Minibinder variants against a bacterial NodB homology domain-containing protein

The site on this bacterial NodB homology domain-containing protein mixes aromatic rings and histidines with acidic and basic side chains, mostly on loops. A binder has to cover the nonpolar surfaces while accommodating the polar groups between them.

Target sequence: MLKVVQCWDDGVNDDIRLIEILRKHGAKASFNLNPATHGDLRQGGFSDRWDKQIDRLARSELSEVYEGFTIANHSMSHPWPTRIALDDWRSEVVDARKILQDWFQQAILGFVYPFGDCDLATADVVREAGHVYARTTKNVTPCLPVADPMMFHADCHFHNENFWDLYAKAKASEAEVFYFWGHSYEICTEAEWAAFDEKIARISADIEAEWVELPDLFVGNLIES

Starting 63-residue minibinder: MLMFTRAESEEIFEQRMEKLEAELTDLQENGGTSNEIDDVKEMMDRVIVEFELDMAWFKHNGL

This is the structural model for those sequences.
């Protein structure tokens, strides 16, 4: 049985439409949030890269939008972890985790490095703060059990042109997991939204696969203390 | 509130894009895998979007 996991970064307005699709097909996902980017009102800007407005959701929207989904820590303000003082990084990690636990009333067990920027020292901070895994930006086929949970790699970005080939290889292998990630603002046209809907539906209909929550890949291996 | 001034944010963006563009060119010319090339392109997209949002934040706050 292939375990399929997904995560989505940055807490943006298109997460609402993405979540409608996920709920429709019974999919599970983690959402990686930066508490300092969620103010009293939606705020963002027009992206020339994606030819659309991209807004961070307002603080008051978060609980309803993400109801039933797993939340992960993406740092307080999305800095470059290795370009700031380690004590500032510690505050970014620890304070964000506390705020997210308060906002969502759930244990925050996952972390995602902003820009995938990490080293041994910044990873130690993330581990010591209480996270059971931390995702990088490298796309390297993961294998369970994960050798270093603080350096957890995905299989691919959800737009990867070889997505289904990678998915089929994961099913045919002993990897036991297929992990994809993205940003909801990367889905732009109605055709692209329809294609995403079909992608999620196809995975949900696959009797050889199951949606799994990201923390469950790690919590089941923790020694109960 | 952003950790950097507008000028610092612009400089950081330019430095990162220059480094990523050089890395992309090297991979394309010297046998980089499609995954390595896609990883760099995905990082460039993230850096661009974060910069776009930072510039919008500065504009919104009159900075």

All structures and binding effects described here come from computation, not from measurement. Each design mutates the current lead, which is at first the starting binder.

1. For the glutamate 52 to aspartate variant, the predicted strength of binding shrinks. Glu52, on the binder's second helix, hydrogen-bonds to the target's Ser47 and to the backbone of Asp48 and Arg49. Aspartate may be too short to reach them, but the variant cannot be placed reliably on the target. Glu52 stays.

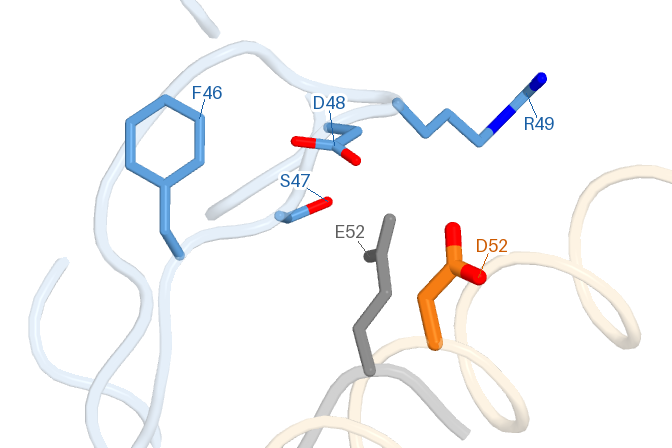
Glutamate 52 to aspartate near target Ser47, Asp48 and Arg49, with the old side chain gray, the new one orange and target residues blue. These views use one predicted model apiece and draw its polar contacts as dashes; the text counts only contacts that most of the models share.

2. If valine 47 is mutated to tyrosine, binding is expected to be poorer. Val47, on the second helix, rests against the target's Trp80 and Phe115. The variant yields no dependable model of the complex, so crowding by the larger ring is only a possible explanation. Val47 stays.

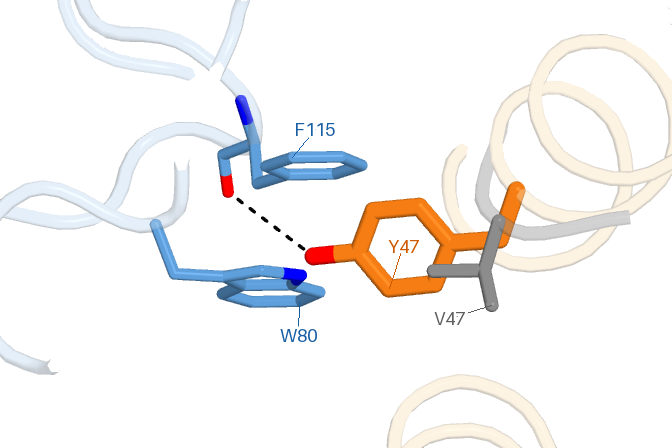
Valine 47 to tyrosine, with target Trp80 and Phe115.

3. The arginine 46 to tyrosine variant's predicted affinity rises above that of the current lead. Arg46, on the second helix, lies against the target's Thr137, Trp181 and His183. Tyrosine keeps His183, adds packing with His78 and Phe115, and hydrogen-bonds to His74 and His78. A ring bearing a hydroxyl seems to suit this histidine-rich pocket, and the mutation is carried forward.

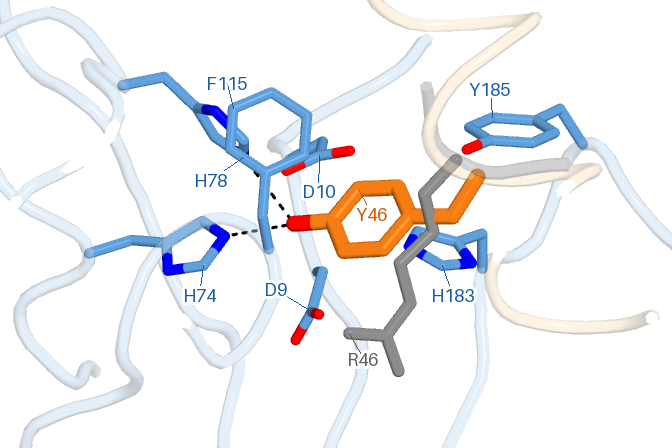
Arginine 46 to tyrosine, with target His74, His78, Phe115 and His183.

4. With histidine 60 changed to arginine, the binder is predicted to outbind the current lead. His60, late in the second helix, only grazes the target's Gln43. Arginine lies against Gln43 and hydrogen-bonds to it and to the Gly44 backbone, probably thanks to its longer reach. Arg60 is kept.

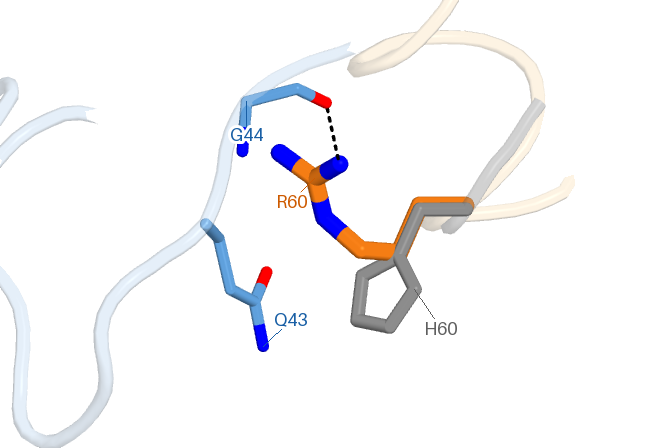
Histidine 60 to arginine, with target Gln43 and Gly44.

5. For the aspartate 38 to glutamine variant, computed binding strength grows. Asp38, on the second helix, sits near the target's similarly charged Glu161. Neutral glutamine contacts Asn160 and Glu161, hydrogen-bonding to the former and to the backbone of the latter, while binder Ser34 gains a hydrogen bond to target Asn162. Trading repulsion for hydrogen bonds plausibly explains the gain. Gln38 is kept.

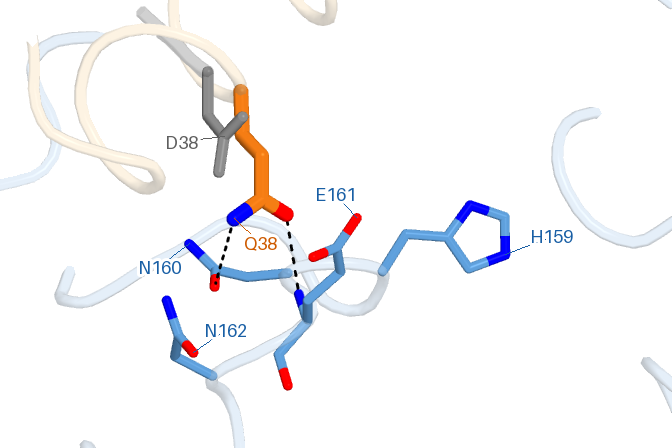
Aspartate 38 to glutamine, with target Asn160, Glu161 and Asn162.

6. If arginine 16 is mutated to glutamate, binding is expected to be better. Arg16, on the first helix, pairs with the target's Asp117 but lies near its positive Arg83. Glutamate forms a salt bridge with Arg83 instead and still touches Trp80. That exchange seems to outweigh a new like-charge approach of binder Lys19 to target Arg83. Glu16 joins the lead.

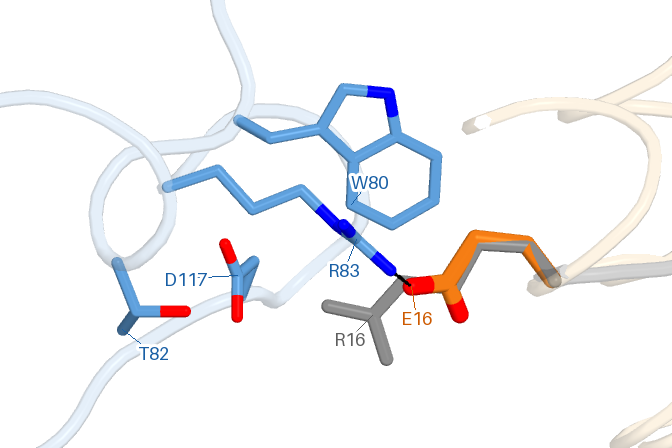
Arginine 16 to glutamate, with target Trp80, Arg83 and Asp117.

7. The glutamate 42 to phenylalanine variant's modelled affinity stays level with the current lead. Glu42, on the second helix, touches the target's His157, and the ring extends that contact to His159 and Asn160. The extra packing brings no evident benefit, so the lead is unchanged.

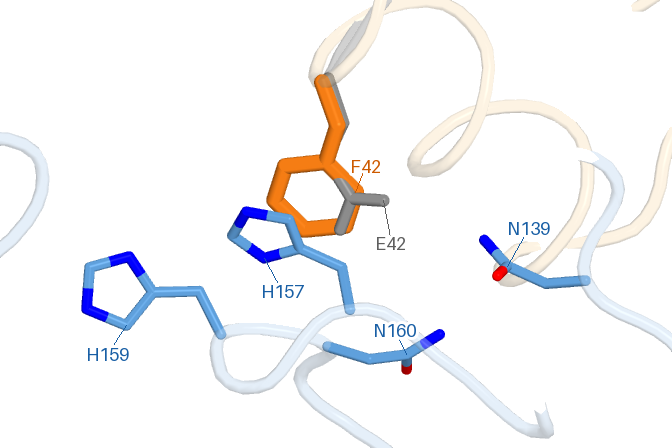
Glutamate 42 to phenylalanine, with target His157, His159 and Asn160.

8. With glutamate 42 changed to leucine, the binder is predicted to match the current lead. Leucine meets the target's His157 as glutamate does, which suggests that this contact needs no charge. The mutation is not adopted.

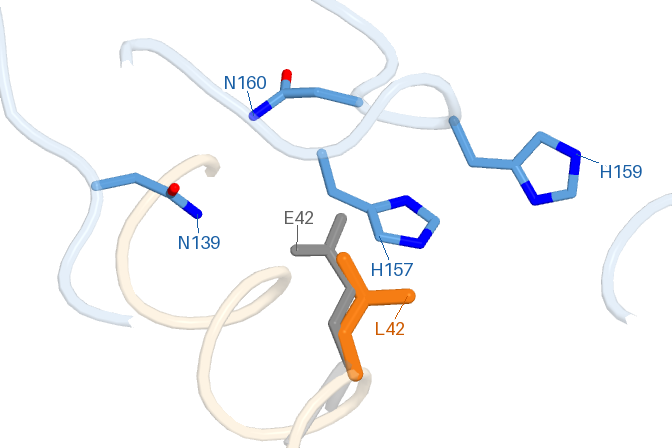
Glutamate 42 to leucine, with target His157, His159 and Asn160.

9. For the leucine 53 to tyrosine variant, predicted binding strength holds steady. Leu53, on the second helix, covers the target's Gly44, Gly45 and Ile54. Tyrosine keeps Gly44 but exchanges the others for Thr37 and Arg56, apparently an even trade. Leu53 stays.

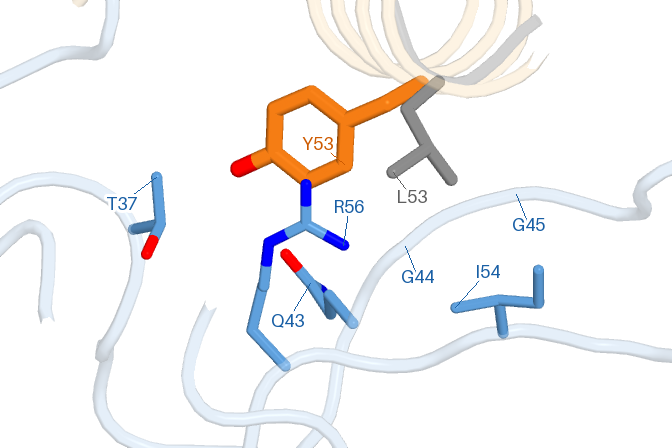
Leucine 53 to tyrosine, with target Thr37, Gly44, Gly45, Ile54 and Arg56.

10. If isoleucine 12 to phenylalanine is combined with aspartate 45 to glutamate, binding is expected to be far poorer. On the first helix, Phe12 retains isoleucine's contacts with the target's Trp80 and Arg83. On the second, Glu45 keeps the salt bridge to target Arg49 but loses Trp50. Binder Phe4 also shifts from target Arg83 to Trp80. These modest changes do not explain so large a drop, and neither mutation can be singled out. Both are dropped.

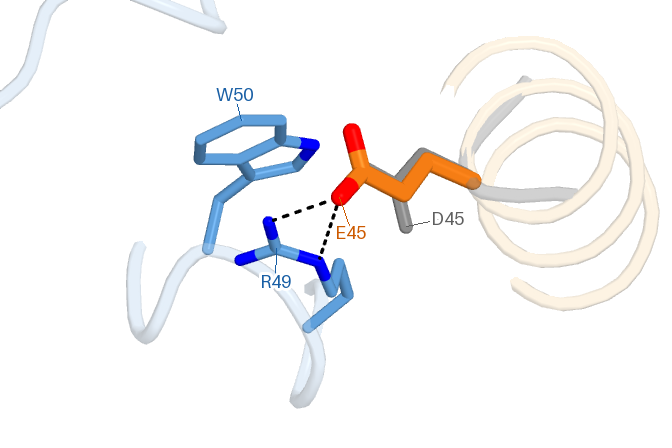
Aspartate 45 to glutamate, with target Arg49 and Trp50.

11. For the design pairing glutamate 42 to phenylalanine with glutamate 50 to histidine, predicted affinity rises above the current lead. Glu50, on the second helix, forms a salt bridge with the target's Arg56 but sits near its acidic Asp10. Histidine gives up the bridge and hydrogen-bonds to Asp10, still resting on His78 and Phe115. Binder Phe42 repeats its contacts from design 7, where it makes little difference alone, so the gain probably comes from His50. Both are carried forward.

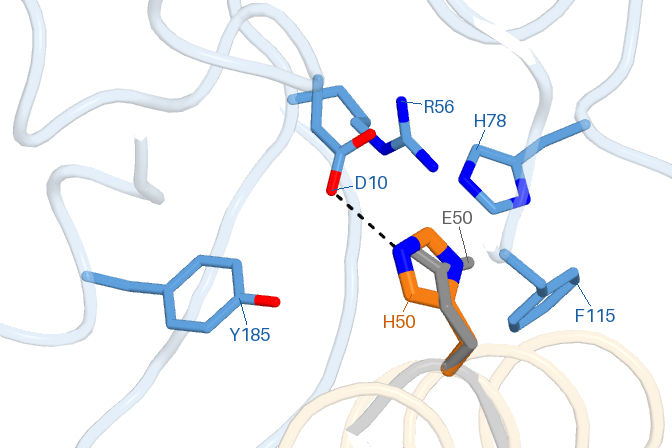
Glutamate 50 to histidine, with target Asp10, Arg56, His78 and Phe115.

12. With valine 49 changed to phenylalanine, the modelled binder appears to match the current lead. Val49, on the second helix, touches the target's Tyr185, and phenylalanine adds Ser47, Trp50 and Ile54. Meanwhile, binder Tyr46 swaps its hydrogen bonds to target His78 and the Phe115 backbone for ones to His157 and Glu186, which may offset the added packing. Val49 stays.

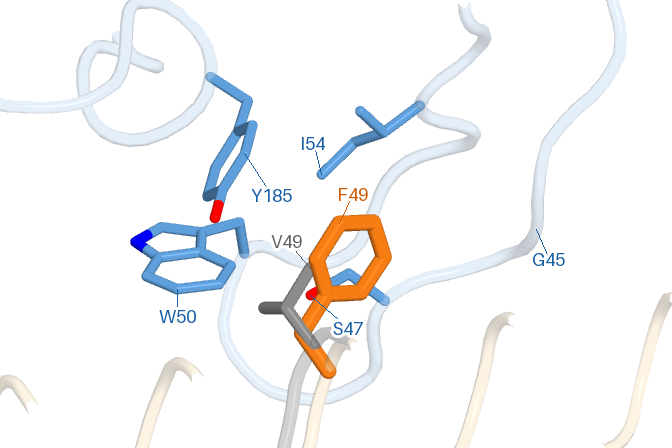
Valine 49 to phenylalanine, with target Ser47, Trp50, Ile54 and Tyr185.

13. For the variant combining isoleucine 12 to glutamate with alanine 56 to threonine, computed binding strength shrinks. Glu12 gains a salt bridge to the target's Arg83 but loses isoleucine's packing against Trp80 and Arg83. On the second helix, Ala56 only skims target Gly44 and Gly45, whereas threonine sits against Gly45. Either lost nonpolar contact or added bulk could be responsible. Neither mutation is kept.

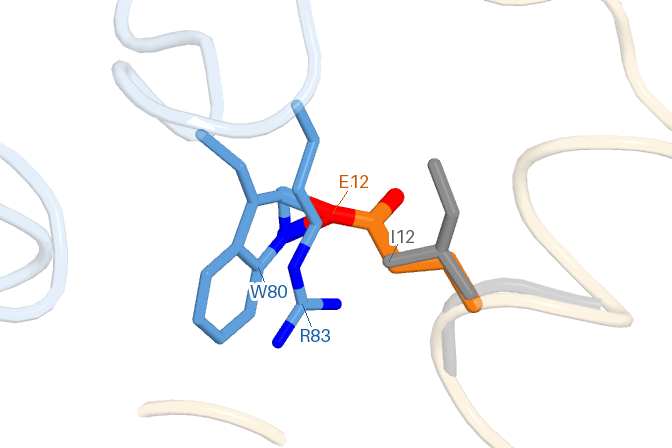
Isoleucine 12 to glutamate, with target Trp80 and Arg83.

14. If histidine 50 to arginine accompanies alanine 56 to threonine, binding is expected to be poorer. Arg50 hydrogen-bonds to the target's His78 and Ser77 backbone, but loses the bond to Asp10 and brings positive charge near Arg56. Binder Thr56 again meets target Gly45. Repulsion is a plausible cause, although threonine is never tested alone and may contribute. Both are dropped.

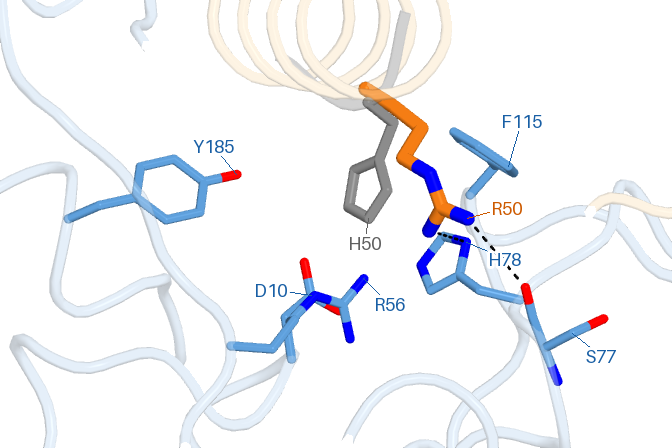
Histidine 50 to arginine, with target Asp10, Arg56, Ser77 and His78.

15. The phenylalanine 42 to threonine variant's predicted affinity stays level with the current lead. Threonine keeps the target's His157, loses His159 and Asn160, and picks up Trp181, again suggesting a tolerant position. Phe42 stays.

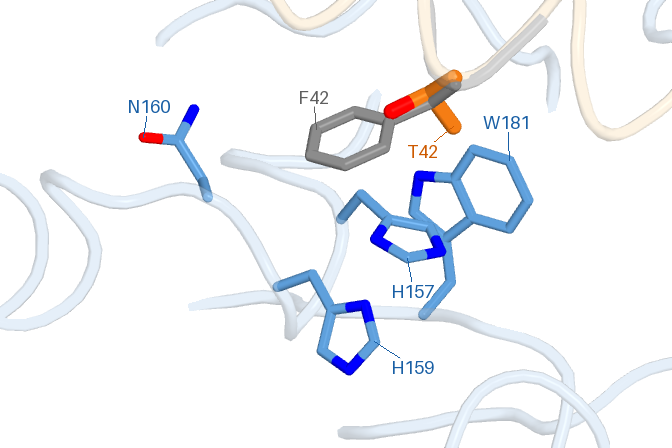
Phenylalanine 42 to threonine, with target His157, His159, Asn160 and Trp181.

The best design overall is design 11, which is predicted to bind far better than the start and has a confidently modelled interface. Its new residues are Glu16, Gln38, Phe42, Tyr46, His50 and Arg60.

Final sequence: MLMFTRAESEEIFEQEMEKLEAELTDLQENGGTSNEIQDVKFMMDYVIVHFELDMAWFKRNGL

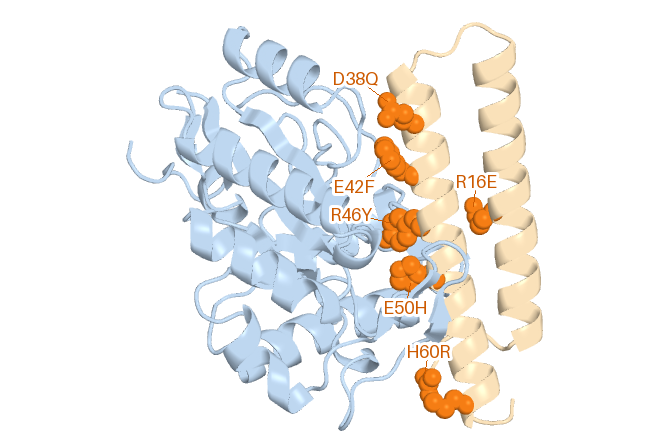
The whole final complex, with the target pale blue, the binder pale orange and side chains that differ from the start as orange spheres.

The predictions favor a binder whose second helix carries most of the interface. It needs a hydrogen-bonding aromatic, Tyr46, among the target's histidines, and a hydrogen-bond partner, His50, beside target Asp10. Toward the ends of that helix, they favor a neutral amide, Gln38, by target Glu161 and a long donor, Arg60, by target Gln43. On the first helix, acidic Glu16 and probably nonpolar Ile12 suit the target's Arg83 and Trp80.

Compact Val47 and the full reach of Glu52 appear worth preserving in the binder. Position 42 accepts varied side chains, and aromatic rings at 49 or 53 bring no predicted gain. The predictions argue against placing like charges beside the target's Asp10, Arg83 or Glu161, and possibly its Arg56. They also disfavor both tested pairs containing binder Thr56 and, most strongly, Phe12 together with Glu45.